Student: The target is a response regulator from Chitinophagaceae.

Target sequence: MNRILIVDDNTDILWVVEIILKRYGFEVMTTLKGEEVLSKTKSFAPQLILLDVFLSGVDGIDVCNTLKSNPITKDIPVIMISAHTNFKEIKKFCKADDFMAKPFDANELVRKIKHYIGTPVKD

Starting minibinder: QSLEELLERILKEDDDEKVAKIIKQIIEQIAKEGLEIIAEIFKELAKEFAEGGIDREEIKELARSAVEHVERRRAQ

Here is the predicted structure of the unmutated complex.
Amino acid sequence: MNRILIVDDNTDILWVVEIILKRYGFEVMTTLKGEEVLSKTKSFAPQLILLDVFLSGVDGIDVCNTLKSNPITKDIPVIMISAHTNFKEIKKFCKADDFMAKPFDANELVRKIKHYIGTPVKD
Amino acid sequence: QSLEELLERILKEDDDEKVAKIIKQIIEQIAKEGLEIIAEIFKELAKEFAEGGIDREEIKELARSAVEHVERRRAQ
């Protein structure tokens, strides 16, 4: 189990997270666009989704809740990422499995992922 | 020295000590451009390279990826 989808409209964040996760043996797909998340989830079949709360053009909470209402995708762990630390307020409306604040370090990110999908096995 | 010039130097280098020095210069240049999150990840990678956790070819590939990302960022 090693496939991770990362959704964030900040290209620096996407690049950094992709580098970190690939070094730990994860396979990564990225997107800038929340409207692509459902289709990419179906085609890439990730075991975990990292999803920014604030996306251009669509609310990340709505994307998460759509994933959790769909029988094909509802069991995929979703970790929401936010620069704002008002997680109590977000949790009232969001069905995500976990939340993480920006900024985060590599060890915190990897530890949270391993909690849900374990250590990746390469080949 | 520009990031593009530093990248060309590191790709041709076969000596680990010289590669480490060029990586430090790349990190400094990225930080001067205000891209601290990218510079910090490269500091971690440079430490792993010095400790033998990644090899010369890996750090060169990571350097290329970083420089290409910075160039795409500048174009916006």

Tutor: However plausible they seem, the structures and binding effects described here are predictions, not measurements.

Student: The first round is H69Y. The binder's H69, on helix 4, rests against the target's T11 and W15 and hydrogen-bonds to D12. What happens?

Tutor: Predicted affinity is higher, and this becomes the current lead. Y69 lies against the target's D12 and W15 and hydrogen-bonds to T11 and D12, including their backbone. That richer network probably explains the gain. Contacts shift elsewhere too: the binder's E58 gains a salt bridge to target R23, while its S65 loses a hydrogen bond to W15.

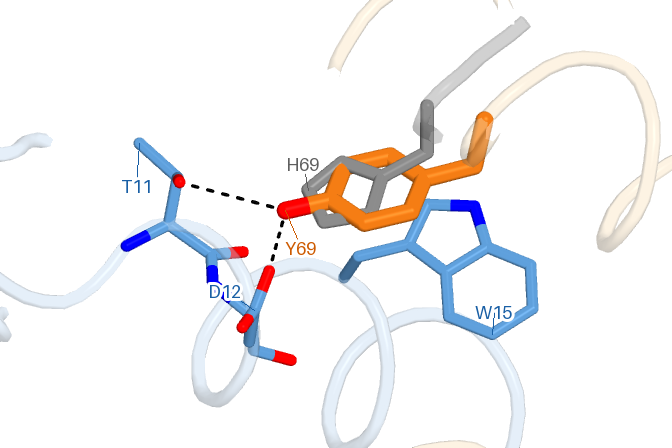
H69Y with target T11, D12 and W15, showing the old side chain in gray, the new one in orange and target residues in blue. Only one of the repeated predictions is pictured each time, with dashes for its possible hydrogen bonds; the text follows the consensus of the predictions, so the two can differ.

Student: What about I54K? This loop isoleucine touches the target's R23.

Tutor: It is a far poorer predicted binder, so I54 stays. No reliable bound arrangement emerges, but a positive lysine beside a positive arginine suggests repulsion.

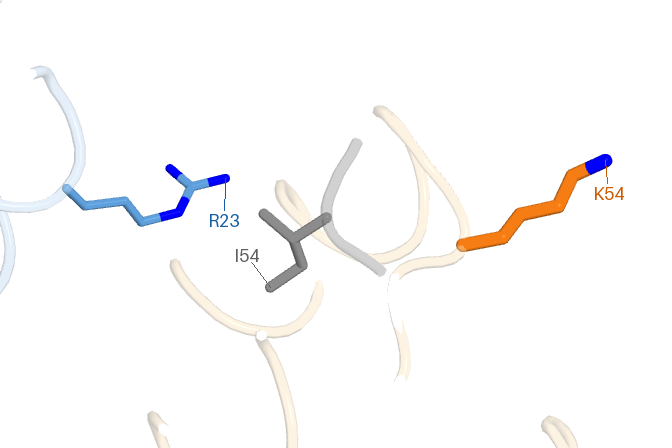
I54K, laid onto the earlier design's pose, with target R23.

Student: And K47R, on helix 3, where the lysine has no lasting contact with the target?

Tutor: Predicted affinity is essentially unchanged, and K47 remains. Arginine keeps the charge and finds no steady partner either.

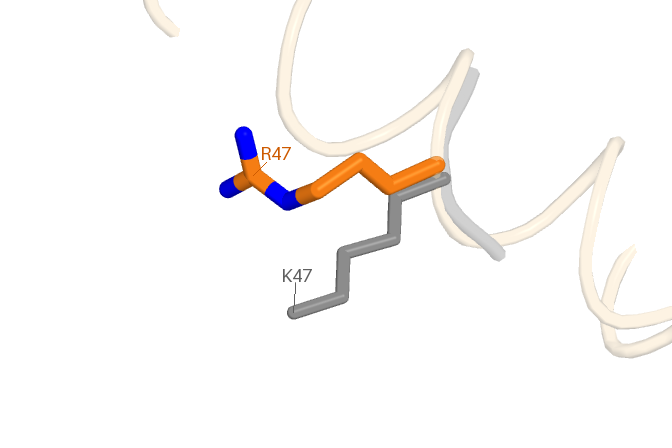
K47R, with no target residue close enough to draw.

Student: Y69K replaces the tyrosine that hydrogen-bonds to target T11 and D12 and leans on W15. How does it fare?

Tutor: It comes out far behind in the prediction and is dropped. The binder has no dependable placement. Although lysine could in principle pair with D12, its flexible chain probably cannot stand in for the ring and hydroxyl.

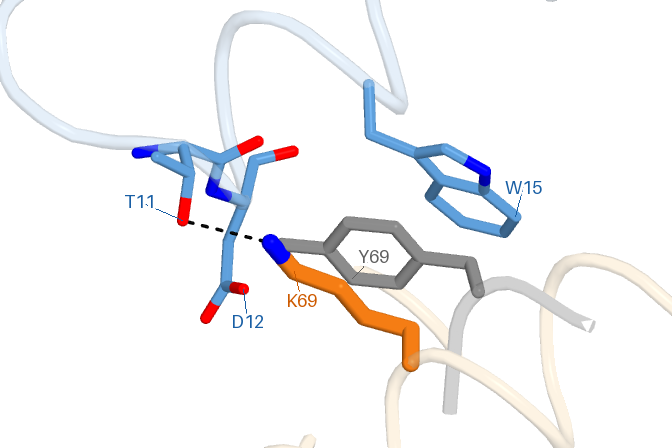
Y69K beside target T11, D12 and W15.

Student: The binder's E48 forms a salt bridge with target R23. What does E48D do?

Tutor: It ties with the current lead in silico, so E48 is kept. The shorter aspartate only grazes R23, which suggests that this particular bridge contributes little.

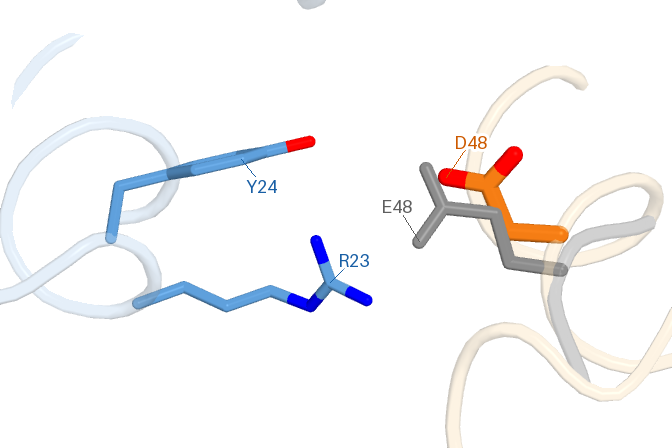
E48D with target R23 and Y24.

Student: E58D shortens the binder's other acid bridging to R23, on helix 4. What is the result?

Tutor: The prediction is about level, and E58 stays. Aspartate preserves the bridge, which may be what matters here. Some contacts disappear elsewhere without evident cost, including the hydrogen bond from binder Y69 to the side chain of target T11.

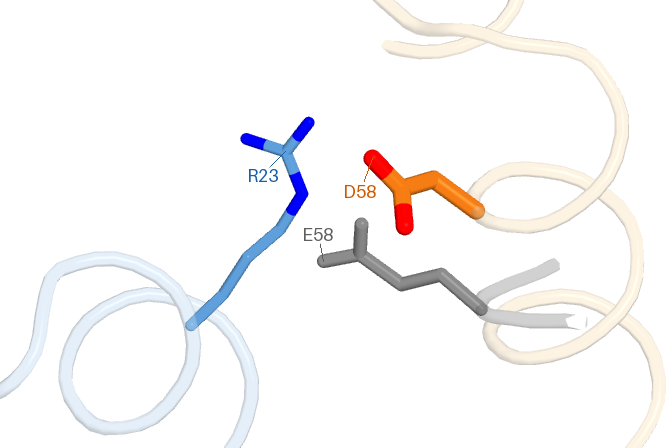
E58D beside target R23.

Student: Next is I41L, on helix 3, where isoleucine sits against the target's V16 and I20.

Tutor: This is a better predicted binder and becomes the current lead. Leucine keeps those neighbors and also reaches target I19. Branching farther from the backbone probably fits this hydrophobic patch better. Meanwhile, binder R73 settles against target D12, and binder I54 eases away from R23.

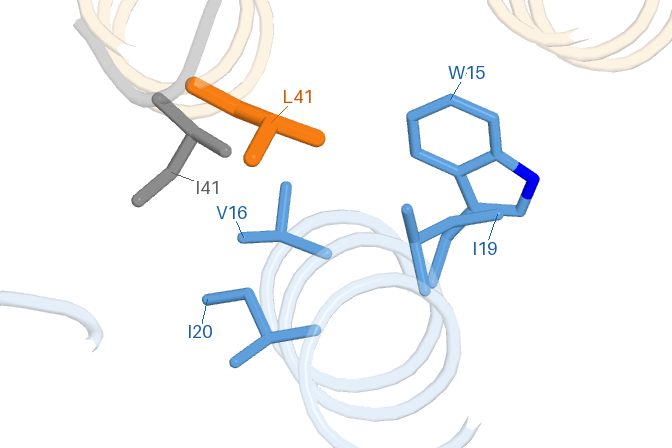
I41L among target W15, V16, I19 and I20.

Student: The binder's I38 lies against target D12 and W15. How does I38F turn out?

Tutor: Predicted affinity is much lower, so I38 is retained. There is no trustworthy pose to inspect, though the rigid ring may simply be too large for the space beside W15.

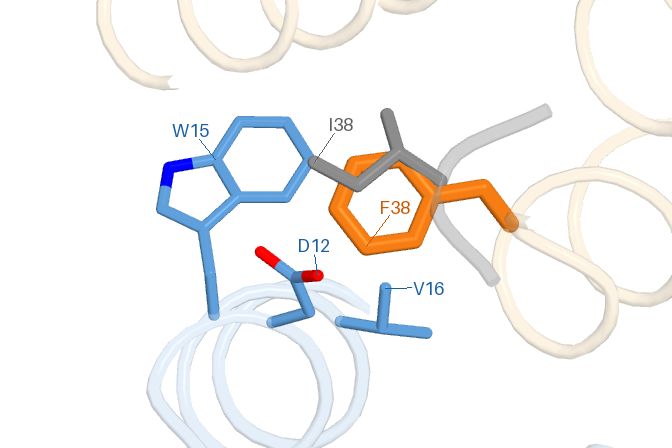
I38F with target D12, W15 and V16.

Student: What about L45V, at a leucine that presses against the target's R23?

Tutor: It underperforms in silico and is set aside. Valine hardly reaches R23, and binder E58 loses its bridge to that arginine. Leucine may support the arginine's hydrocarbon stem, positioning its charged tip.

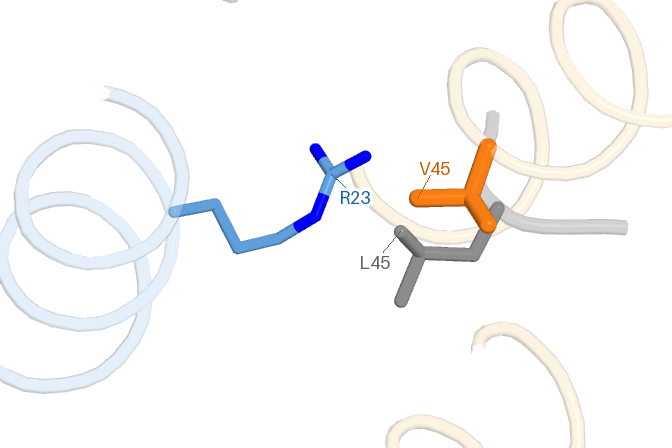
L45V next to target R23.

Student: E58A puts alanine in place of the glutamate bridging to target R23. What follows?

Tutor: It comes out behind in the prediction, so the glutamate stays. Alanine makes no steady target contact, and new contacts from binder E44 to target D105 and A106 do not make up the difference. Since aspartate is tolerated, charge seems more important than length here.

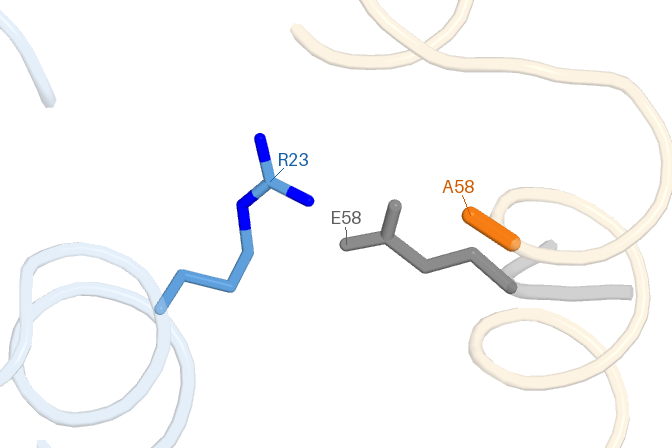
E58A with target R23.

Student: The binder's I37 touches target D12, I13 and V16. What happens with I37W?

Tutor: It outperforms the current lead in silico and takes its place. Tryptophan keeps I13 and trades the others for K102, P103 and F104 in a target loop. Its broad ring system spans helix and loop, probably burying more surface. The gain comes even though binder E44 now sits near the similarly charged target D105.

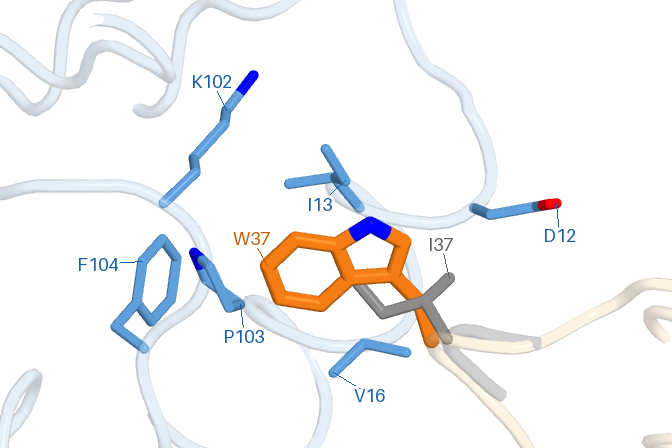
I37W with target D12, I13, V16, K102, P103 and F104.

Student: And I38V? In the current lead, that isoleucine contacts target W15.

Tutor: Predicted affinity hardly moves, and I38 stays. Valine still meets W15, although binder A66 and R73 lose some packing. Set beside the phenylalanine result, this suggests a site suited to compact hydrophobic side chains.

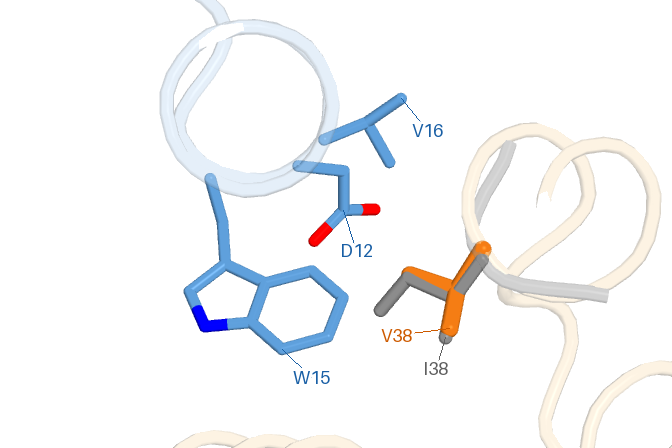
I38V near target D12, W15 and V16.

Student: L62I changes a helix 4 leucine that rests on target R23. How does that round go?

Tutor: It gives a poorer predicted binder, so L62 remains. Isoleucine contacts target I19 instead, and the binder gains contacts elsewhere with target W15 and T11. Lost support for R23 may outweigh these, or branching near the backbone may suit the helix less well.

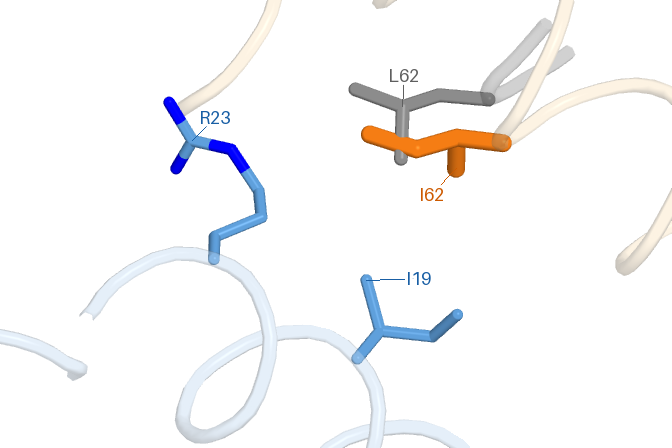
L62I with target I19 and R23.

Student: The binder's R73 lies along target D12 and forms a salt bridge with it. What does R73E do?

Tutor: Predicted affinity is lower, and the replacement is discarded. Glutamate hydrogen-bonds to target T11, but the bridge is gone. Putting a negative charge where a positive one complements D12 is the likely cost.

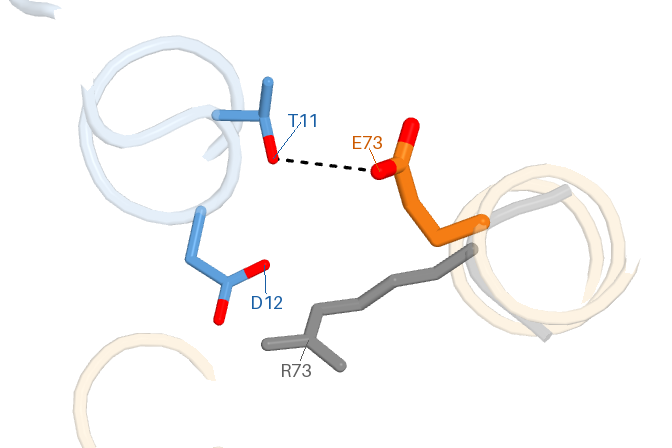
R73E beside target T11 and D12.

Student: What of Y69N, at the tyrosine that engages target T11, D12 and W15?

Tutor: It underperforms heavily in silico, so Y69 is kept. No convincing complex is predicted. Asparagine can form hydrogen bonds, but probably lacks the reach and flat surface needed. Histidine and tyrosine, which both give a defined interface, share an aromatic ring.

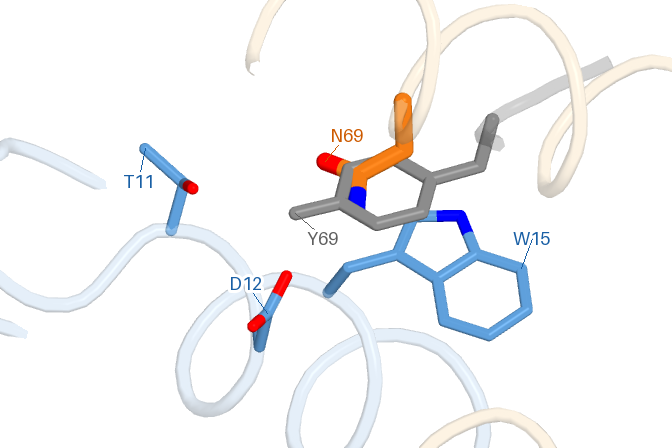
Y69N with target T11, D12 and W15.

Student: The binder's I54 now only brushes target R23. How does I54L compare?

Tutor: It is about even in the prediction, and I54 stays. Leucine also just skims R23 and, unlike lysine, adds no charge. Binder E58 loses its salt bridge without a clear penalty, so that bridge alone may not explain the E58A result.

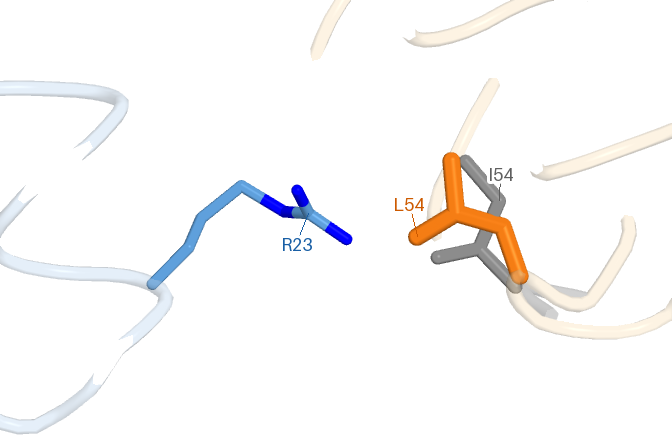
I54L near target R23.

Student: R73K swaps the arginine that touches and pairs with target D12 for lysine. What changes?

Tutor: Predicted affinity is similar, and the current lead keeps R73. Lysine loses the close packing but holds the salt bridge. Together with R73E, this points to positive charge as the useful feature.

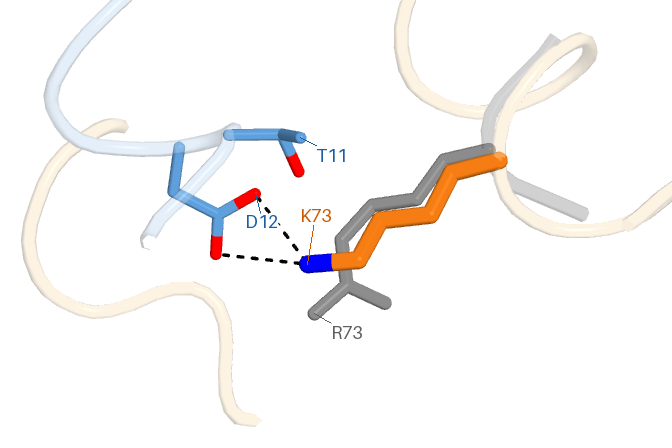
R73K with target T11 and D12.

Student: And R56K, at a helix 4 arginine with no stable target contact?

Tutor: It is neither ahead nor behind in the prediction, so R56 stays. Lysine is likewise unengaged, presumably leaving the interface undisturbed.

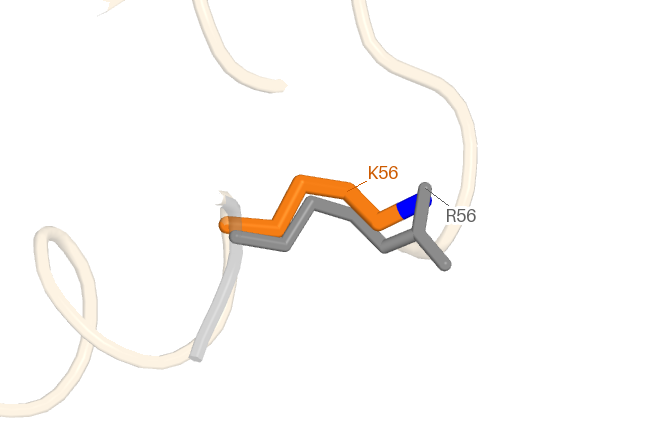
R56K, with no target residue near enough to show.

Student: The binder's R72 makes only glancing contact with target W15. What about R72K?

Tutor: It performs about the same in silico and is not adopted. Lysine has no persistent contact, suggesting that the brush with W15 adds little.

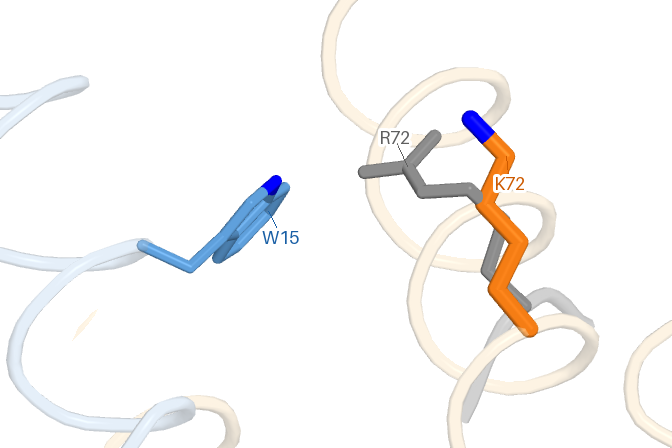
R72K with target W15.

Student: Which design is best overall?

Tutor: The one carrying H69Y, I41L and I37W. It is a far better predicted binder than the starting design, and its interface is modelled with confidence.

Final sequence: QSLEELLERILKEDDDEKVAKIIKQIIEQIAKEGLEWIAELFKELAKEFAEGGIDREEIKELARSAVEYVERRRAQ

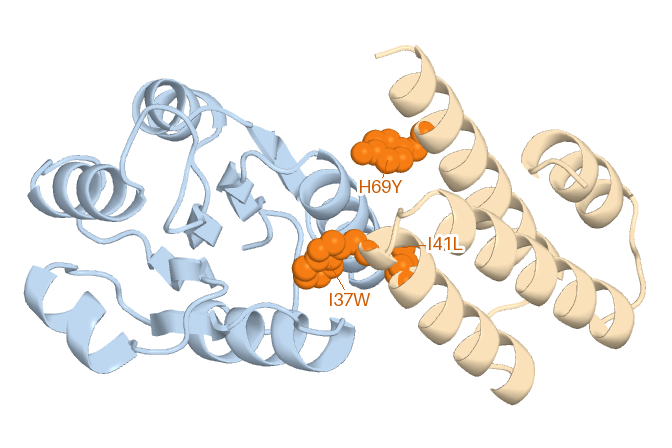
The whole final complex, with the target pale blue, the binder pale orange and the side chains that differ from the start as orange spheres.

Student: So what does this target want from a binder?

Tutor: The predictions favor a closely fitted hydrophobic center with aromatic residues around it. The binder's L41 covers target V16, I19 and I20, while its W37 reaches from target I13 to the loop at K102 to F104. Binder position 69 does best with tyrosine, which combines packing on target W15 with hydrogen bonds to T11 and D12. Binder position 38 suits a compact isoleucine or valine against W15. The binder's F42 and A66 also touch that tryptophan, though no replacement tests them.

They also favor complementary charges at either end. Target D12 is best met by arginine or lysine at binder position 73. Target R23 is best met by an acid at binder position 58 and leucines at 45 and 62, with the bridge from binder E48 apparently dispensable.

The things to avoid in the binder are lysine or asparagine at 69, a bulky ring at 38 and lysine at 54, all of which sharply lower predicted affinity. Reversing the charge at 73, removing the acid at 58, or using valine at 45 or isoleucine at 62 carries a smaller but clear predicted cost. Exchanging lysine and arginine at 47, 56 or 72 makes little difference.